Mutations in a minibinder against a bacterial GIY-YIG domain-containing protein

Target, a GIY-YIG domain-containing protein: MRLDIEWRRLIFLRDASRENLIYNMAVDRLRATAGVYIFGRRWGNQFEALYVGKARNIRGRVRGQLNNLRVMQHLRNAKTGRRFILTGNVITKPGQQLEKCLVLVERALIRYFLSEGHDLVNMQGTRLRRHELLFSGDYPRRFIPRLMFVEKGKGK

Starting binder: MTPIEREAVRVARAITPELTVEQARRAYRAFLRSARARGIDPDADPMGFIFTFAISAFAEVEERRQ

Predicted structure:
Amino acid sequence: MRLDIEWRRLIFLRDASRENLIYNMAVDRLRATAGVYIFGRRWGNQFEALYVGKARNIRGRVRGQLNNLRVMQHLRNAKTGRRFILTGNVITKPGQQLEKCLVLVERALIRYFLSEGHDLVNMQGTRLRRHELLFSGDYPRRFIPRLMFVEKGKGK
Amino acid sequence: MTPIEREAVRVARAITPELTVEQARRAYRAFLRSARARGIDPDADPMGFIFTFAISAFAEVEERRQ
């Protein structure tokens, strides 16, 4: 299926230790629509994704995540760089189920960032990992791909 | 290939390794033609455009598995 995703400009988080939070932002700058969000860090022209989430209401979910100590501590404990949020609104078409689209977008982003070596965590603050199978030699590429990813903990 | 097409193919295959380079290239070119017909400018947000393409390609593969 073809997915429509409206990416928004990156918004930097600010230190909020004086507010009894690790980071904060003006969450009203986020849309109260369905989509995905990425917490990460930027240094120079480099980026690392640190957390990927989905929500039916990005604004409400992010407001809650700013109080999620495990996720926010992961952001704080990461290497140098400015912490940010990047959001993508998911726009469904007739016949598309929103929750299925959100799951697919979230999974695709997680697969990408893990393949790039990013230090992602889940909602429980557990680092995500996957197994990589790299095939070599002279074999039919239409039969076995050069690189295969096996997700941990999904089984199905 | 243009630099943008090369990066789109790379990202799509990082998400969906079962796509061949040629399959990803054909999918990208179709996606680009459709986007231009709808008045979407890929150069306004190249990385957002690439990710939208690559995620859509992943969703297509996943839907066929169902």

All structures and binding effects here are computational predictions, not experimental measurements.

1. Does I55F strengthen binding to the target? No, predicted binding is far weaker than for the starting binder, which remains the parent sequence. I55, on the binder's third helix, nestles among target I5, V105, A108 and L109. With phenylalanine there is no reliable model of the complex, perhaps because the rigid ring is too large for this hydrophobic patch.

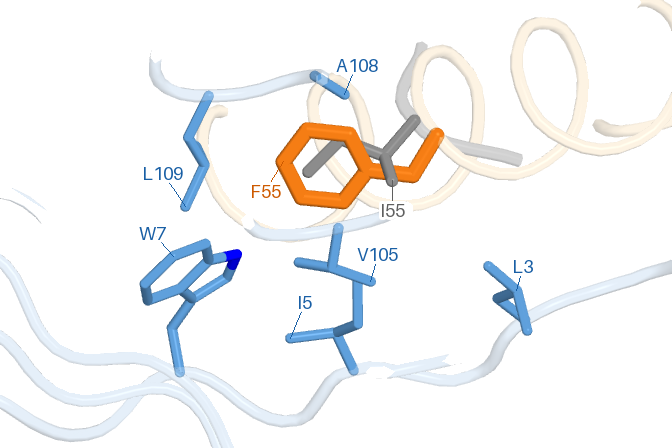
I55F, with the old side chain in gray, the new one in orange, and target L3, I5, W7, V105, A108 and L109 in blue. In every panel, a dashed line is a polar contact in that particular model; only those that persist from model to model count as bonds in the text.

2. Will the target be bound less tightly after I55L? Yes, it is predicted to be bound far less tightly. Leucine matches isoleucine in size and hydrophobicity, yet the binder can no longer be placed with confidence. The patch around target V105 and L109 may need isoleucine's particular shape, which branches closer to the backbone.

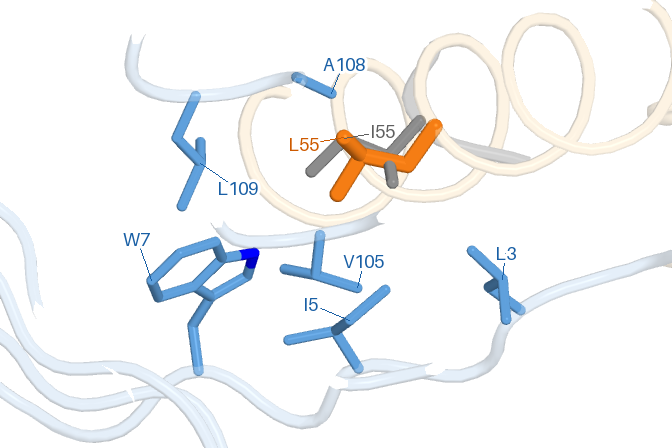
I55L beside target L3, I5, W7, V105, A108 and L109.

3. Would dropping I15F from the panel mean missing a better binder? No, modelled binding declines sharply. I15, on the binder's first helix, rests against target A108 and Y112 and has a backbone hydrogen bond with target R111. The variant's position is uncertain; a bulkier side chain could hold the helices apart.

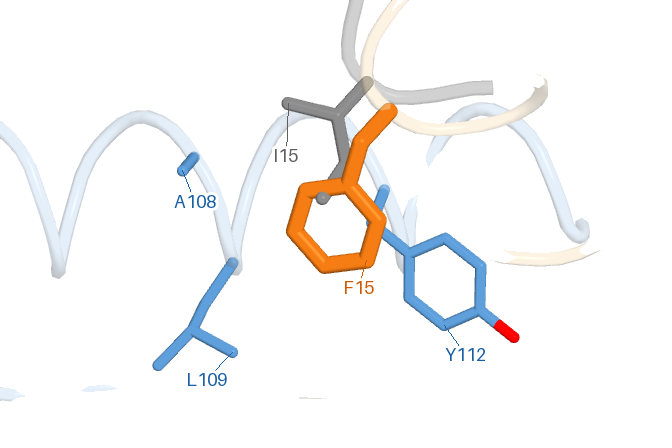
I15F beside target A108, L109 and Y112.

4. Is F51N favourable or unfavourable for binding? Strongly unfavourable, by prediction. F51, on the binder's third helix, lies against target Y112, whereas the asparagine variant has no trustworthy bound arrangement. A small polar amide is probably a poor substitute for an aromatic face beside the tyrosine.

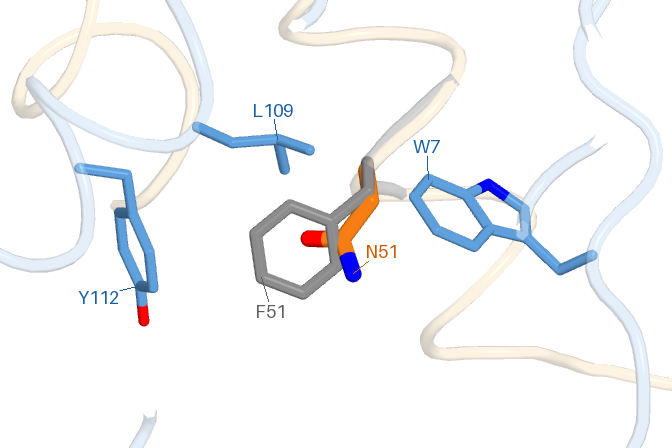
F51N laid onto the parent's pose, with target W7, L109 and Y112.

5. Does T52A strengthen the binder's hold on the target? No, the computed hold is much weaker. Third-helix T52 only grazes target L3 and I5, yet alanine leaves the binding mode unresolved. Such light contacts do not explain so large a loss.

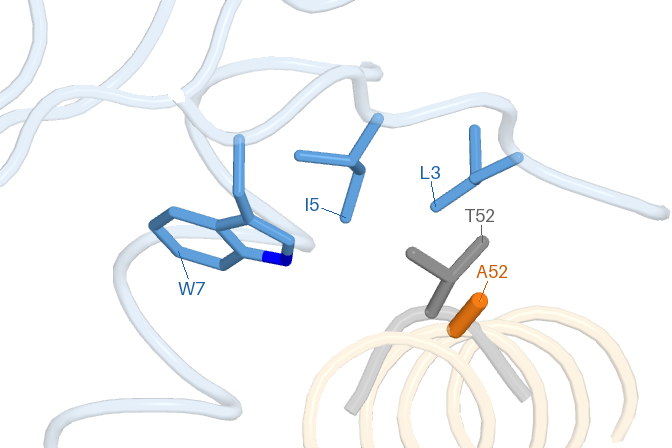
T52A near target L3, I5 and W7.

6. Will V11F loosen binding? Yes, it is expected to loosen it greatly. V11, on the binder's first helix, sits against target Y112, and no convincing complex emerges with phenylalanine. Binder A14, I15 and F51 also surround that tyrosine, so there may be no room for another ring.

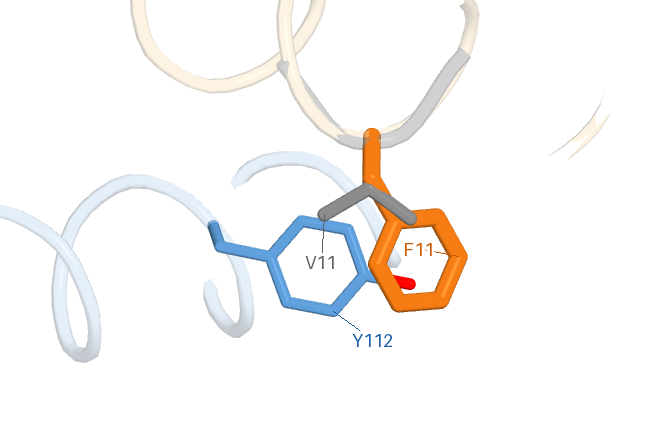
V11F beside target Y112.

7. Would passing over V11A mean overlooking a better binder? No, predicted binding declines, though less than with V11F. Alanine still touches target Y112, and binder R38 gains a salt bridge with target D4, which evidently does not compensate. Valine seems the best fit of the residues tried, covering more of the tyrosine than alanine without the bulk of phenylalanine.

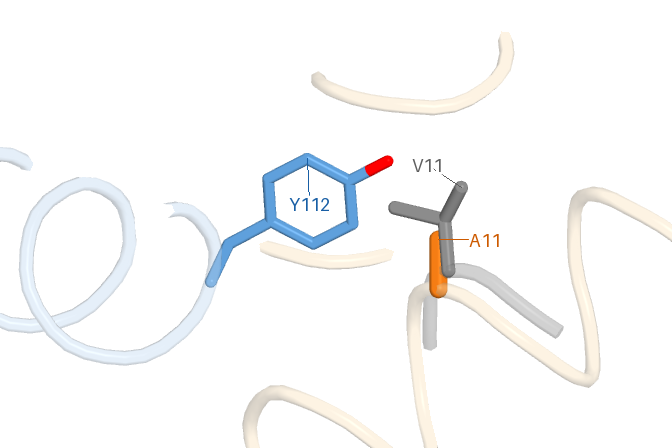
V11A beside target Y112.

8. Does I55N count as favourable or unfavourable? It is predicted to be very unfavourable for binding. Isoleucine's packing against target I5, V105, A108 and L109 gives way to a complex too uncertain to interpret. Burying an amide among these nonpolar side chains would probably cost it hydrogen bonds to water with little in return.

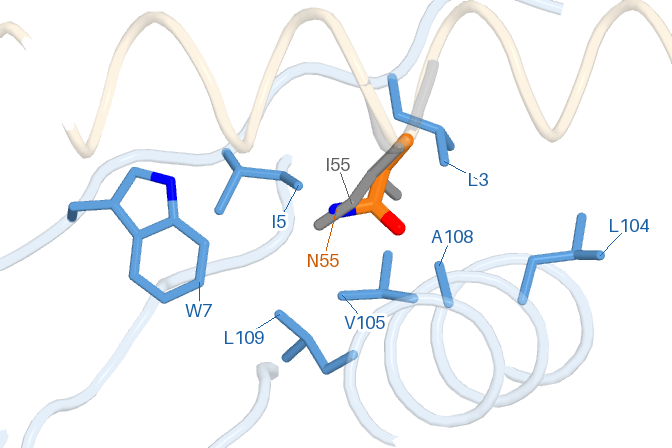
I55N laid onto the parent's pose, with target L3, I5, W7, L104, V105, A108 and L109.

9. Does S34E strengthen binding? Yes, predicted binding is far stronger. Serine, on the binder's second helix, hardly reaches target R2, while the longer, negatively charged glutamate forms a salt bridge with it. That pairing probably drives the gain, even though binder R38 now lies near the like charge of target K93. S34E joins the parent sequence.

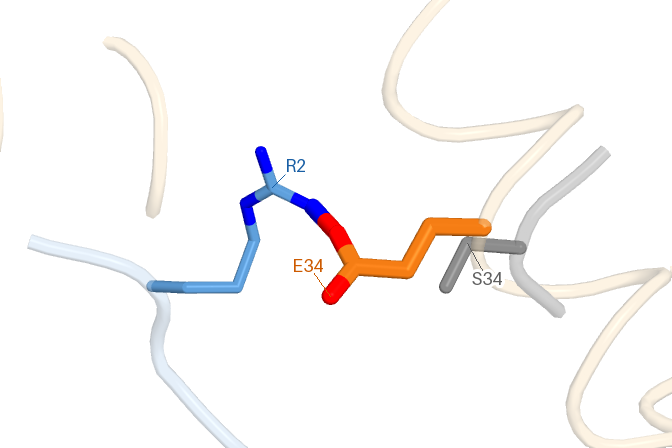
S34E beside target R2.

10. With E34 in place, will the target be held less tightly after I55F? Yes, far less tightly in the prediction. Binder I55 still fills the patch formed by target I5, V105, A108 and L109, and phenylalanine again leaves no dependable placement. The improvement elsewhere does not rescue this apparent misfit.

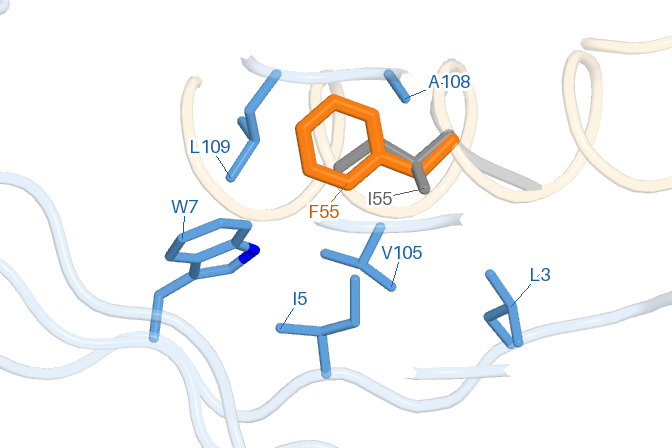
I55F laid onto the parent's pose, with target L3, I5, W7, V105, A108 and L109.

11. Would leaving out G48N mean missing a better binder? No, computed binding is weaker. The backbone of G48, on the binder's third helix, hydrogen-bonds to target W7. Asparagine merely brushes target I5 and W7, and binder T52 also loses the hydrogen bond it makes to W7 in the parent. Having no side chain may be what lets the tryptophan approach.

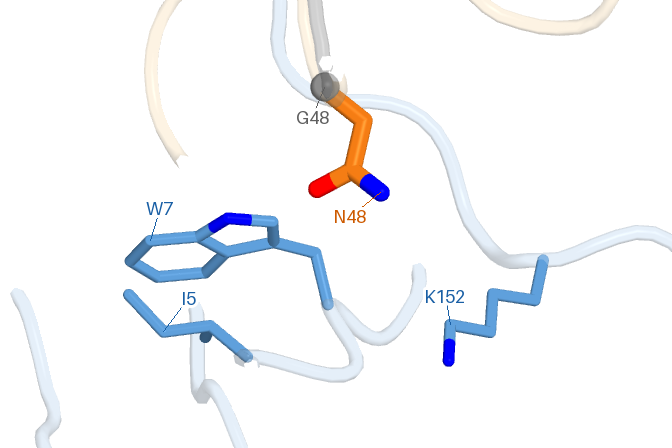
G48N with the old binder laid onto the new pose, near target I5, W7 and K152.

12. Is T52S favourable or unfavourable for binding? Very unfavourable, as modelled. Binder T52 hydrogen-bonds to target W7, but serine only skims target L3 and I5. W7 also loses its bond to the binder's G48 backbone and its packing with binder F51. Serine keeps a hydroxyl but, like alanine, lacks threonine's branching methyl group, which may help organize this region.

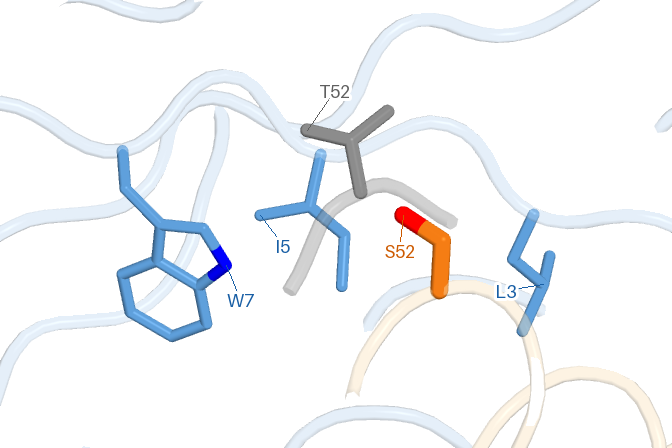
T52S near target L3, I5 and W7.

13. Does F58N make binding stronger? No, predicted binding stays about the same, and the parent sequence keeps F58. This third-helix ring lies across target L104, R107, A108 and R111, whereas asparagine makes only glancing contact with A108 and R111. The contacts do not explain why losing so much packing costs so little.

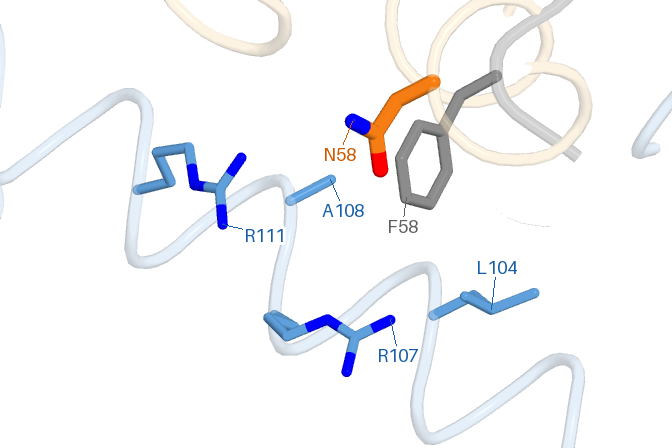
F58N beside target L104, R107, A108 and R111.

14. Will the target be bound less tightly after E18K? Yes, it is expected to be. E18, in the loop after the binder's first helix, just reaches target R111, while lysine finds no lasting partner. Reversing the charge may turn a loose attraction to that arginine into repulsion.

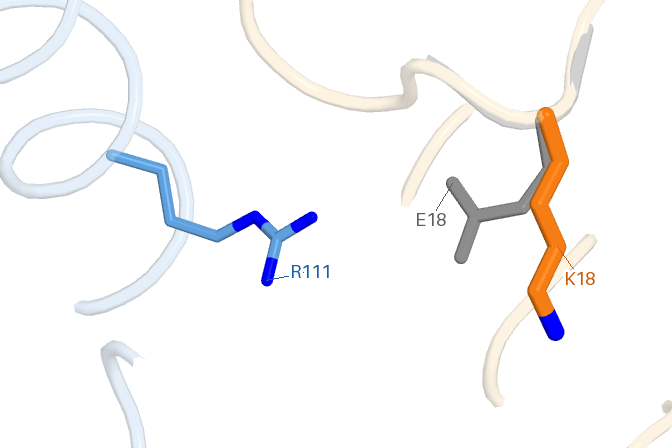
E18K near target R111.

15. Would dropping S56N mean missing a better binder? Yes, it is predicted to bind better, and it joins S34E in the parent sequence. Third-helix S56 leans on target R2 and hydrogen-bonds to the backbone of target L3. Asparagine bonds to the backbones of both and packs against L3, although binder A59 loses its L3 contact. An amide can both donate and accept hydrogen bonds, which, with its longer reach, probably suits this exposed backbone.

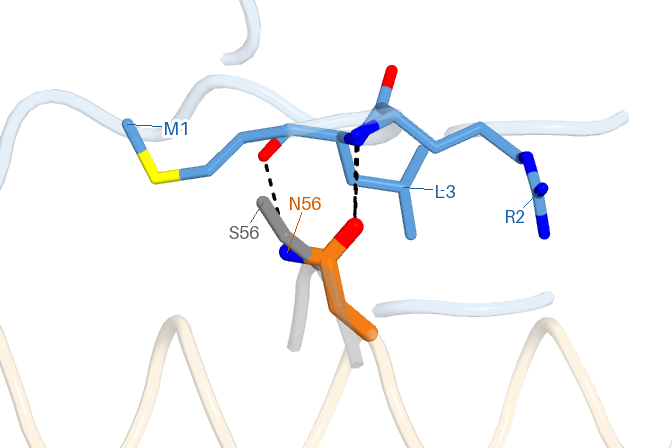
S56N beside target M1, R2 and L3.

16. Is E34Q favourable or unfavourable? Neither; its predicted effect is about neutral, so E34 stays. In this parent, binder E34 hydrogen-bonds to the backbone of target M1, and it is binder E63 that pairs with target R2. Glutamine keeps the M1 bond, which may be why the charge is dispensable here. Binder I55 loses a contact with target W7 at no clear cost.

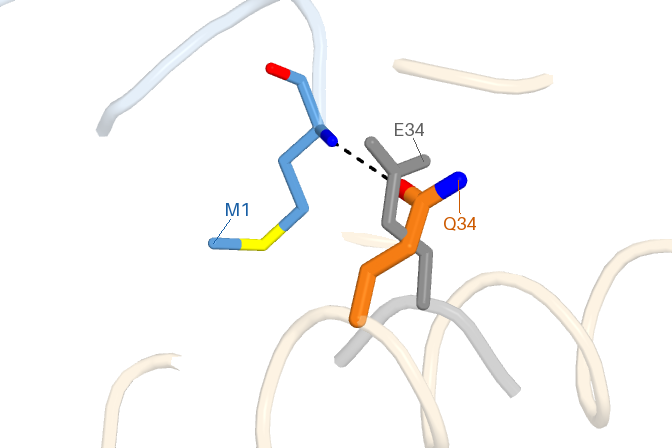
E34Q beside target M1.

The best design overall carries S34E/S56N and is predicted to bind far better than the starting binder: MTPIEREAVRVARAITPELTVEQARRAYRAFLREARARGIDPDADPMGFIFTFAINAFAEVEERRQ

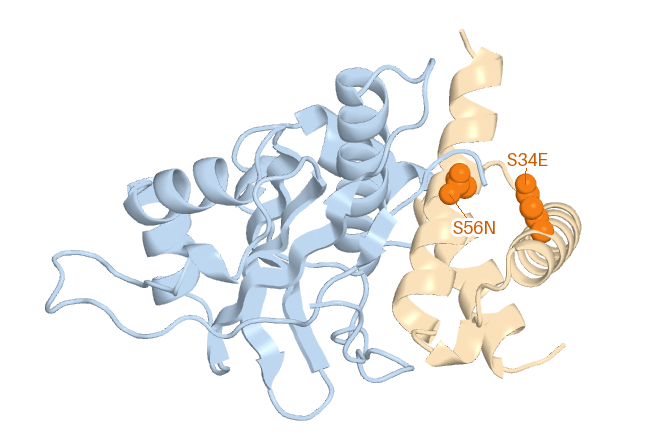
The final complex, with the target pale blue, the binder pale orange and the S34E/S56N side chains as orange spheres.

What does this target want from a binder? The predictions favour a closely fitted hydrophobic core: binder I55 against target I5, V105, A108 and L109, and binder V11, I15 and F51 around target Y112. Beside target W7, they favour glycine at binder position 48 and threonine at 52. Binder F58 seems less essential despite its broad contact.

The predicted gains come from polar side chains that reach the target's N-terminal loop: asparagine at binder position 56 and glutamate at 34, where glutamine does about as well once N56 is present. The predictions argue against phenylalanine at binder position 11, 15 or 55, leucine at 55, asparagine at 48, 51 or 55, smaller side chains at 11 or 52, and a positive charge at 18.